The target is a helix-turn-helix domain protein from Microbacterium.

Target sequence: MTEAKPGEPVLNKDLLTPDRVVALIPGLKLKLLAEWRYKKTGPRYYKVGRIILYPFDDLEVWFEGLERGGDPDD

Starting minibinder sequence: SNSPMYYEDKYYEKLAEAQGGTDSPEDVALLKRKAKEMADKLIKAKGSNITDREIFRVLNRIFAEAVKLNISYKMAKKVIRKASKALMAAKAQ

This is the structural model for those sequences.
Amino acid sequence: MTEAKPGEPVLNKDLLTPDRVVALIPGLKLKLLAEWRYKKTGPRYYKVGRIILYPFDDLEVWFEGLERGGDPDD
Amino acid sequence: SNSPMYYEDKYYEKLAEAQGGTDSPEDVALLKRKAKEMADKLIKAKGSNITDREIFRVLNRIFAEAVKLNISYKMAKKVIRKASKALMAAKAQ
């Protein structure tokens, strides 16, 4: 797995642990985030053993989709 | 829901609690100032045109600053939520 493409800022490829995701999203709790993983309805993530990592870009896409609601072509 | 909290999530609860920091008054004040500066800059530049993506990016930067300043998870969350409220209010104008 490549870590980053040439020419893209590494910050846009950050992998966030669940606790960091919770810190950035008002009202979100670790339990709710875990429920979304279980139900496969939340943001995309990697799981390596017990380690859960959320790509920042995938979080942005997922979060923006929730906020837009009713967007014709999204 | 009867869904159990996964073992992974208990690990991350403990990790967040263990992310202690000195939370010195000087460093907390510096974090709050930087967070306000970042939020105010975006508000001044875009006002109600602020996007959710831009808000999320600012909050992520504030968290990075908190780690750099050895600020506890609990305090960083408080600073981030205040910035989030300000940015969301500006977006809603």
């Amino acid at each position: 797995m490549t870590e980053a493409k040439p020419g893209e800022p590494v910050l846009n490829k950050d992998l966030l642990t669940p606790d960091r995701v919770v810190a950035l999203i008002p009202g979100l709790k670790l339990k709710l985030l875990a429920e979304w993983r279980y139900k496969k309805t939340g943001p995309r993530y990697y799981k390596v053993g017990r380690i859960i990592l959320y790509p920042f870009d995938d979080l942005e896409v997922w979060f923006e989709g929730l906020e837009r609601g009713g967007d014709p072509d999204d | 829901s009867n869904s159990p909290m996964y073992y992974e999530d208990k690990y991350y609860e403990k990790l967040a609690e263990a992310q202690g920091g000195t939370d010195s008054p000087e460093d907390v004040a510096l974090l709050k100032r930087k967070a306000k500066e970042m939020a105010d800059k975006l508000i001044k530049a875009k006002g109600s045109n602020i996007t959710d993506r831009e808000i999320f990016r600012v909050l992520n930067r504030i968290f990075a600053e908190a780690v750099k300043l050895n600020i506890s998870y609990k305090m960083a969350k408080k600073v981030i939520r205040k910035a989030s409220k300000a940015l969301m209010a500006a977006k809603a104008q």

Every structure and binding outcome here is a computed prediction, not a measurement.

Problem. Binder Ser1 lies in a loop with no lasting target contact, while Ile80 in helix 4 rests on target Leu24. If you try p.Ser1Lys + p.Ile80Leu, what do you anticipate?

Solution. A decline in predicted binding, so the starting design remains the running best. The variant has no reliable docked position. Target Leu24 may prefer isoleucine's shape, though neither mutation is tested alone.

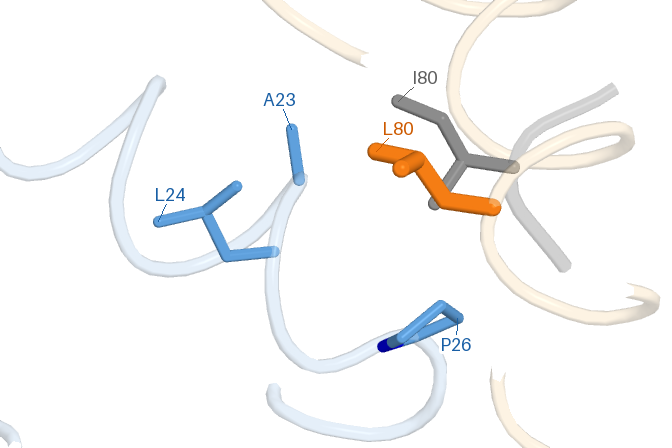
Here p.Ile80Leu appears with the old side chain gray, the new one orange, and target Ala23, Leu24 and Pro26 blue. Only one of the repeated predictions is pictured each time, with dashes for its possible hydrogen bonds; only those that persist from model to model count as bonds in the text.

Problem. In binder helix 3, Leu59 grazes target Leu24, and binder Phe63 lies against target Arg20 and Ala23. Would dropping p.Leu59Val + p.Phe63Leu mean missing a better binder?

Solution. No, drop it; predicted binding falls sharply. No convincing complex emerges, perhaps because two smaller side chains leave this target helix poorly covered.

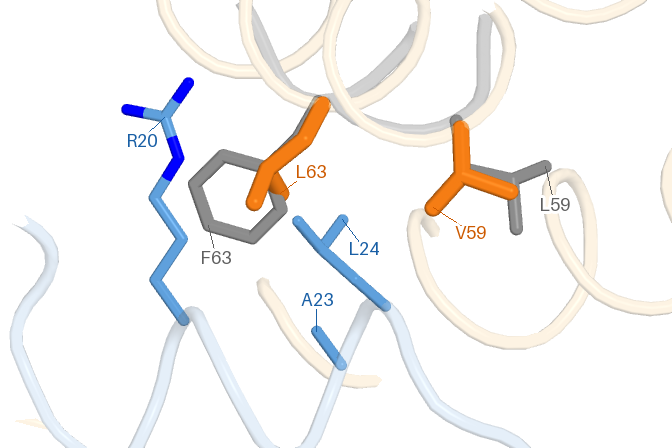
Overlaid on the earlier pose, p.Leu59Val + p.Phe63Leu faces target Arg20, Ala23 and Leu24.

Problem. Binder Phe63 covers target Arg20 and Ala23, and Arg81 in binder helix 4 brushes target Pro26. Is p.Phe63Tyr + p.Arg81Ala a gain or a loss?

Solution. A predicted gain, and both mutations enter the running best. Tyr63 keeps the old contacts and adds target Leu24, while Ala81 settles against Pro26. Retaining the ring and offering proline a small nonpolar neighbor may both help, but their contributions cannot be separated.

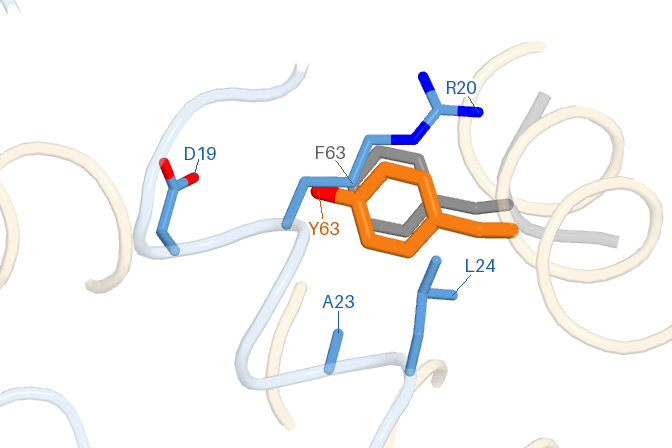
The mutation p.Phe63Tyr sits beside target Asp19, Arg20, Ala23 and Leu24.

Problem. Met5 in binder helix 1 touches target Glu35 and Tyr38. Tyr73 in binder helix 4 contacts target Asp19 and Ala23, hydrogen bonding to the Asp19 backbone. What do you expect from p.Met5Glu + p.Tyr73Asn?

Solution. Expect much weaker binding, with no dependable placement on the target. Glutamate may repel Glu35, and asparagine is probably too short to replace tyrosine.

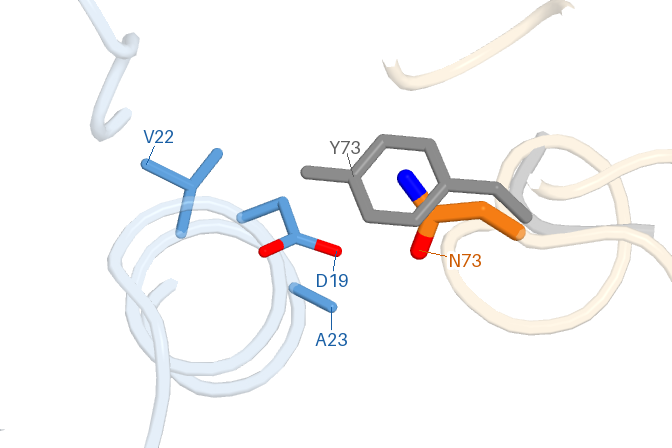
On the earlier pose, p.Tyr73Asn appears with target Asp19, Val22 and Ala23.

Problem. Asp9 in binder helix 1 only skims target Leu30, Lys31 and Ala34. Does p.Asp9Tyr strengthen the binder's hold?

Solution. No, predicted binding gets far weaker in this trial. The variant cannot be placed with confidence, and aspartate's light contacts do not explain so large a loss.

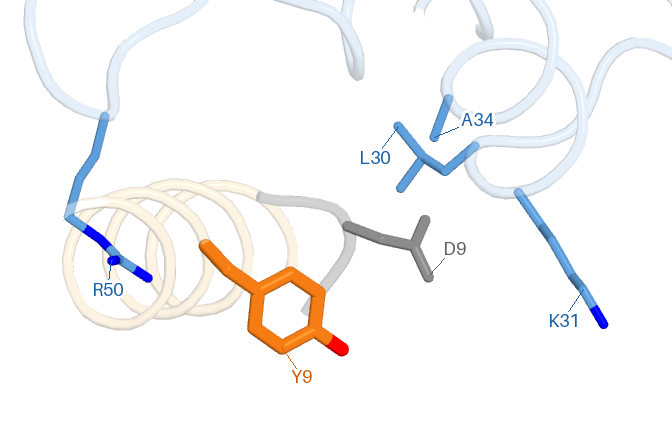
Superimposed on the earlier pose, p.Asp9Tyr faces target Leu30, Lys31 and Ala34.

Problem. Binder Tyr73 hydrogen bonds to the target's Asp19 backbone, while binder Lys91, also in helix 4, has no consistent partner. What do you anticipate from p.Tyr73Ser + p.Lys91Asn?

Solution. A steep decline in computed binding, without a trustworthy complex. Serine is the likelier cause: it retains a hydroxyl but lacks the ring that provides reach and covers target Ala23.

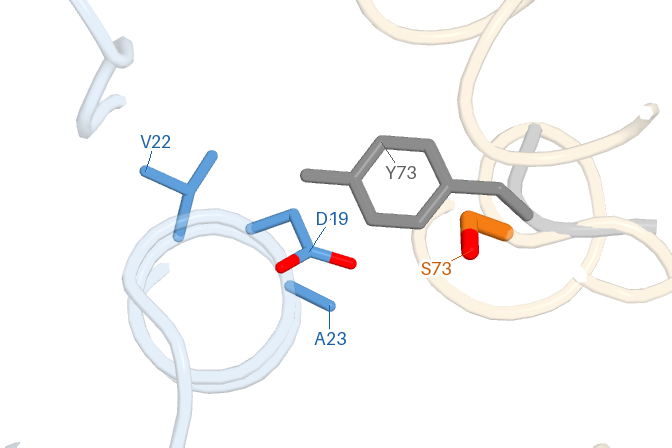
Target Asp19, Val22 and Ala23 accompany p.Tyr73Ser, overlaid on the earlier pose.

Problem. Binder Met5 touches target Glu35 and Tyr38. Its helix 1 neighbor Glu8 forms a salt bridge with target Lys47 and contacts target Ile52. Would skipping p.Met5Trp + p.Glu8Trp cost us a better binder?

Solution. No, modelled binding is far worse, and the docking becomes uncertain. Tryptophan cannot supply the salt bridge, and two bulky rings may crowd helix 1 away.

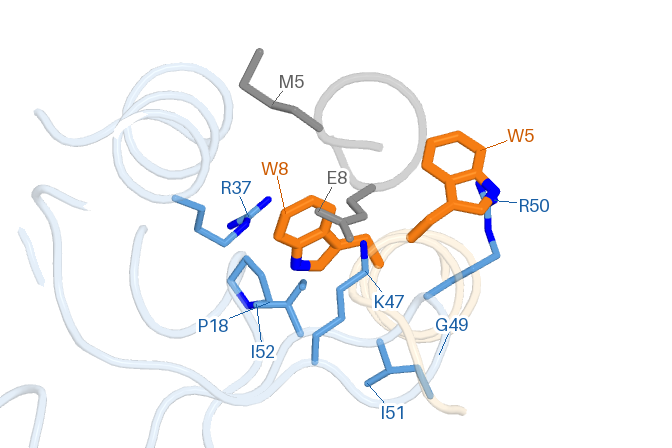
On the earlier pose, p.Met5Trp + p.Glu8Trp appears with target Arg37, Lys47 and Ile52.

Problem. Phe56 in binder helix 3 occupies a hydrophobic patch formed by the target's Leu24, Phe56, Leu59 and Phe63. Is p.Phe56Leu a gain or a loss?

Solution. A gain in predicted binding, carried into the running best. Leu56 keeps those partners and adds target Glu60, while binder Arg53 now leans on target Glu64. Leucine is still hydrophobic but smaller, which may let the helix seat more snugly.

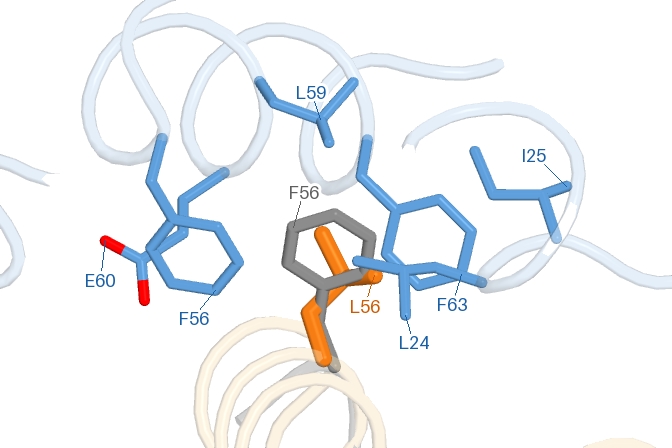
The mutation p.Phe56Leu lies among target Leu24, Phe56, Leu59, Glu60 and Phe63.

Problem. In binder helix 3, Asp52 touches target Phe63. Binder Arg53 contacts target Glu60 and Glu64, forming a salt bridge with the latter. What do you expect from p.Asp52Asn + p.Arg53Lys?

Solution. Expect roughly unchanged binding, so neither mutation is kept. Asn52 hydrogen bonds to target Glu67 and the target's Phe63 backbone, and binder Tyr7 meets target Arg50. Lys53 touches Glu60 but loses the salt bridge, so the gains and losses plausibly cancel.

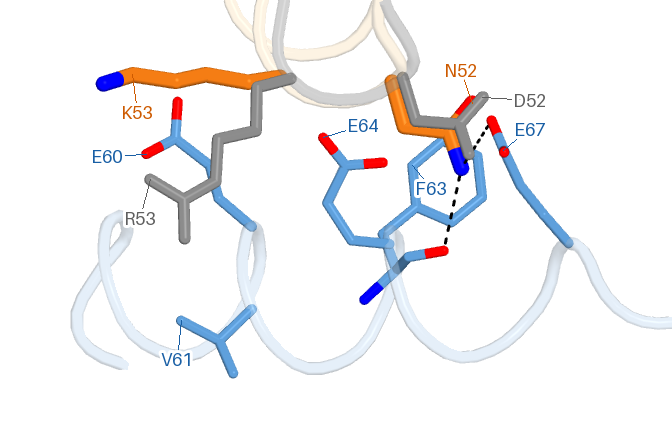
Target Glu60, Phe63, Glu64 and Glu67 are drawn around p.Asp52Asn + p.Arg53Lys.

Problem. Binder Arg53 pairs with target Glu64, and binder Tyr63 lies over target Arg20 and Ala23. Does p.Arg53Val + p.Tyr63Glu tighten the grip?

Solution. No, predicted binding weakens greatly, and no clear bound arrangement appears. Glutamate might seem a natural partner for Arg20, but losing both an aromatic surface and a salt bridge probably outweighs any attraction.

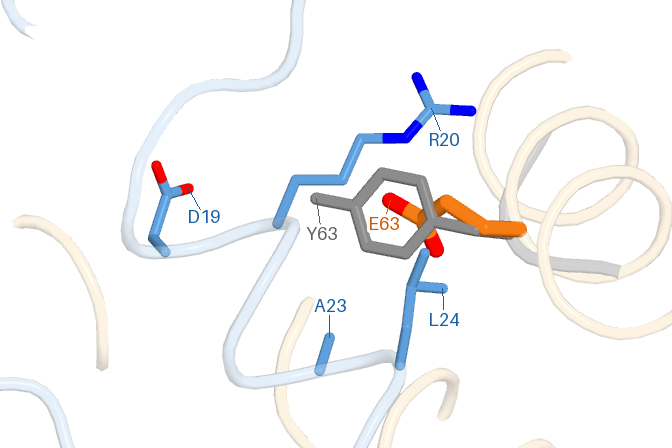
Laid onto the earlier pose, p.Tyr63Glu faces target Asp19, Arg20 and Ala23.

Problem. Binder Arg53 reaches target Glu60 and Glu64, and binder Tyr73 meets target Asp19 and Ala23. If you try p.Arg53His + p.Tyr73Arg, what happens?

Solution. A large predicted decline, with no reliable docking. Histidine is shorter than arginine and mostly neutral, so it likely serves the glutamates poorly. Arg73 complements Asp19 in charge but may not reproduce tyrosine's fit.

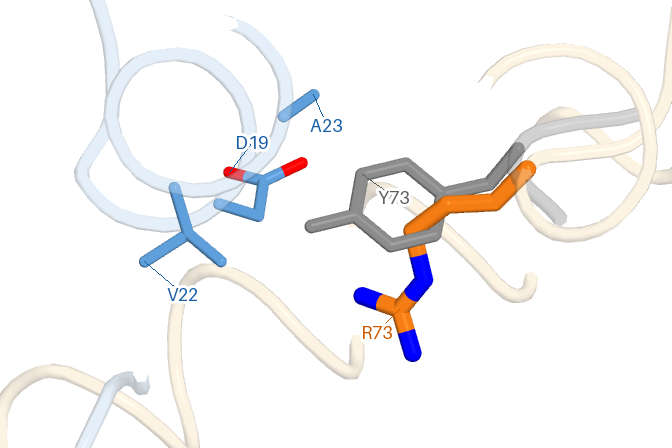
The earlier pose frames p.Tyr73Arg with target Asp19, Val22 and Ala23.

Problem. Glu13 in binder helix 1 touches target Leu30. Asn60 in binder helix 3 hydrogen bonds to target Arg20 and nestles against target Leu24 and Phe56. Would dropping p.Glu13Val + p.Asn60Trp mean missing an improvement?

Solution. No, drop it; computed binding falls steeply, leaving no credible complex. Tryptophan probably overfills asparagine's space and disrupts its hydrogen bonding, though Val13 may contribute.

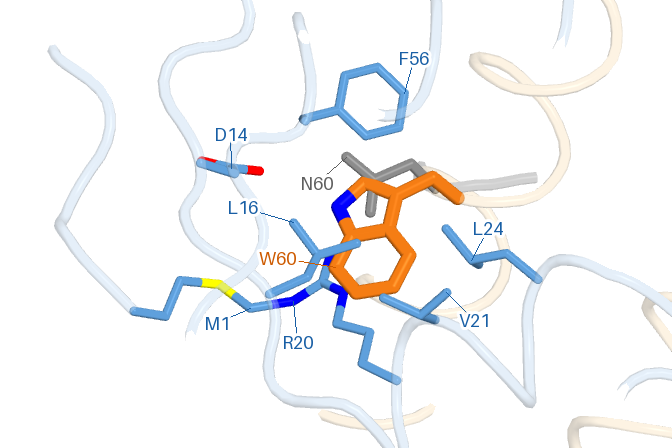
Overlaid on the earlier pose, p.Asn60Trp lies among target Leu16, Arg20, Leu24 and Phe56.

Problem. Binder Asp52 rests on target Phe63, and binder Asn60 hydrogen bonds to target Arg20. Is p.Asp52Asn + p.Asn60Phe a gain or a loss?

Solution. A predicted loss. Asn52 again bonds to the target's Phe63 backbone. Phe60 touches target Leu16, Leu24 and Phe56 but gives up Arg20, and binder Arg53 loses its salt bridge to target Glu64. The added nonpolar contact apparently fails to repay these polar losses.

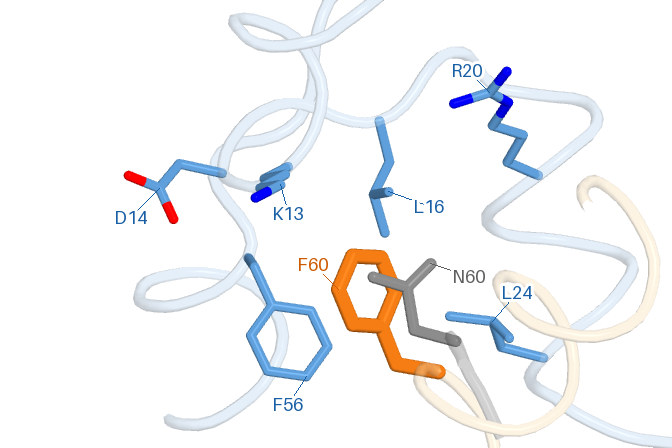
The mutation p.Asn60Phe appears with target Leu16, Arg20, Leu24 and Phe56.

Problem. Binder Ser1 has no regular partner. Tyr12 in binder helix 1 touches target Thr17, Pro18, Asp19, Leu30 and Ile52, hydrogen bonding to the Ile52 backbone. What do you expect from p.Ser1Glu + p.Tyr12Ile?

Solution. Expect far weaker binding, with the binder's position unresolved. Isoleucine is the likelier culprit, since it offers neither the broad ring nor the hydroxyl.

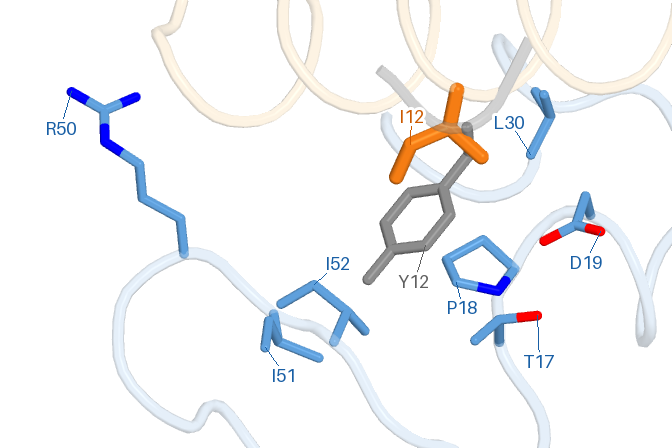
Target Thr17, Pro18, Leu30 and Ile52 are drawn around p.Tyr12Ile.

Problem. Tyr6 in binder helix 1 leans on target Lys31. Does p.Tyr6Arg strengthen the hold?

Solution. No, predicted binding stays roughly where it is, and the running best keeps tyrosine. Arg6 makes no persistent target contact, which suggests that this position contributes little.

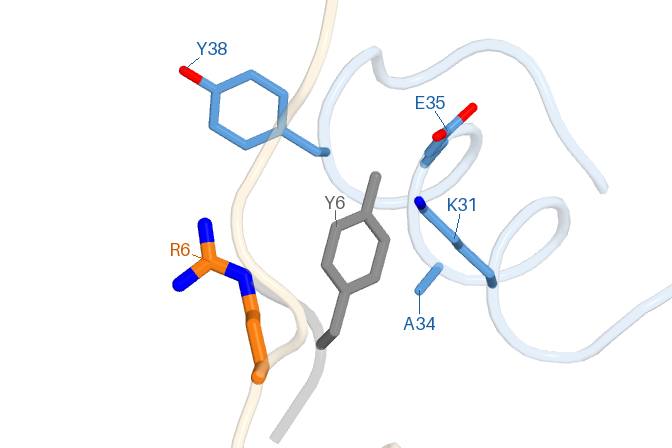
The mutation p.Tyr6Arg appears with target Lys31, Ala34, Glu35 and Tyr38.

Problem. Binder Arg53 forms a salt bridge with target Glu64, and binder Tyr73 bonds to the target's Asp19 backbone. What do you anticipate from p.Arg53Asn + p.Tyr73His?

Solution. A severe decline in modelled binding, without a well-defined complex. Asparagine removes the charge, and histidine, although aromatic, may lack tyrosine's reach. Either mutation could be responsible.

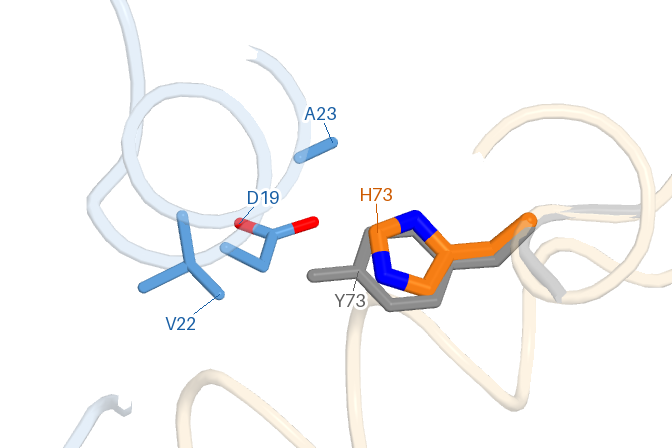
Superimposed on the earlier pose, p.Tyr73His faces target Asp19, Val22 and Ala23.

Problem. Binder Asp9 now rests against target Leu30 and Lys31, and Ala64 in binder helix 3 just reaches target Arg20. Would dropping p.Asp9Tyr + p.Ala64Ser mean missing a better binder?

Solution. Yes, keep it; predicted binding improves, and this becomes the running best. Tyr9 spreads across target Leu30, Lys31 and Ala34, while Ser64 hydrogen bonds to Arg20. Since p.Asp9Tyr alone fares badly in the earlier trial, its effect may depend on binder Ser64 or Leu56, or serine may supply the gain. No trial separates these possibilities.

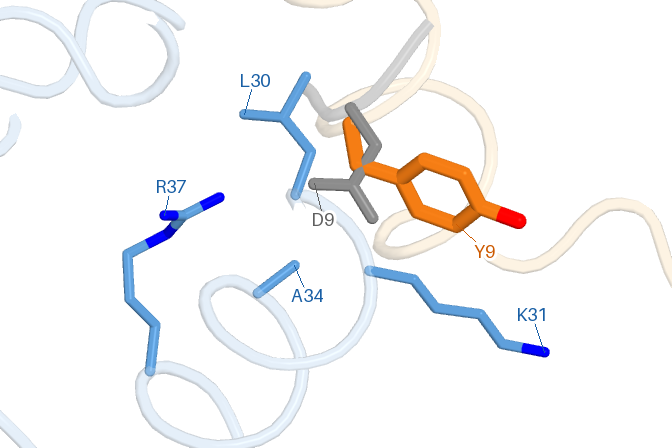
Target Leu30, Lys31, Ala34 and Arg37 are drawn beside p.Asp9Tyr.

The best design overall carries p.Asp9Tyr + p.Phe56Leu + p.Phe63Tyr + p.Ala64Ser + p.Arg81Ala. It is predicted to bind far better than the start, with a confidently modelled interface.

Final sequence: SNSPMYYEYKYYEKLAEAQGGTDSPEDVALLKRKAKEMADKLIKAKGSNITDREILRVLNRIYSEAVKLNISYKMAKKVIAKASKALMAAKAQ

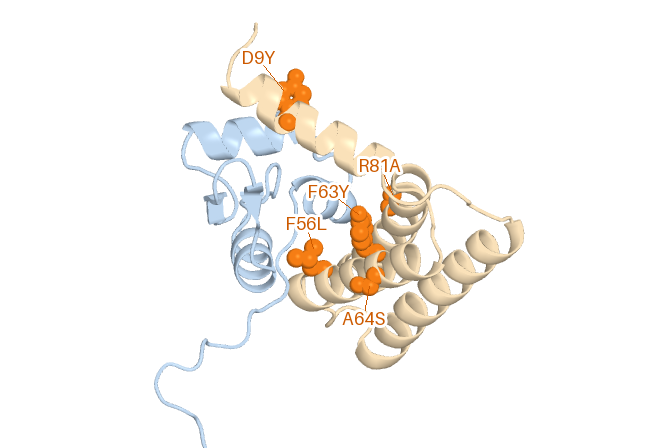
The whole final complex shows the target in pale blue, the binder in pale orange, and side chains that differ from the start as orange spheres.

So what does this target want? Along the target helix running through Asp19, Arg20, Ala23 and Leu24, the predictions favor an aromatic ring at binder position 63 and tyrosine at 73. They also favor compact polar residues, binder Asn60 and Ser64, that hydrogen bond to target Arg20. Nearby, binder Ile80 and Ala81 give target Leu24 and Pro26 nonpolar partners.

In the target's hydrophobic patch, the predictions prefer leucine to phenylalanine at binder position 56, with binder Arg53 and Arg57 pairing with target Glu64 and Glu60. In binder helix 1, they favor keeping Tyr12 against target Ile52, Glu8 beside target Arg37 and Lys47, and Met5 on target Tyr38. Binder Tyr9 is supported only alongside Leu56 and Ser64.

The predictions argue against bulky rings at binder positions 5, 8 and 60, against replacing the tyrosines at 12 and 73, and against losing the ring at 63 or the positive charge at 53. These warnings all come from paired mutations, so each single position's share remains an inference.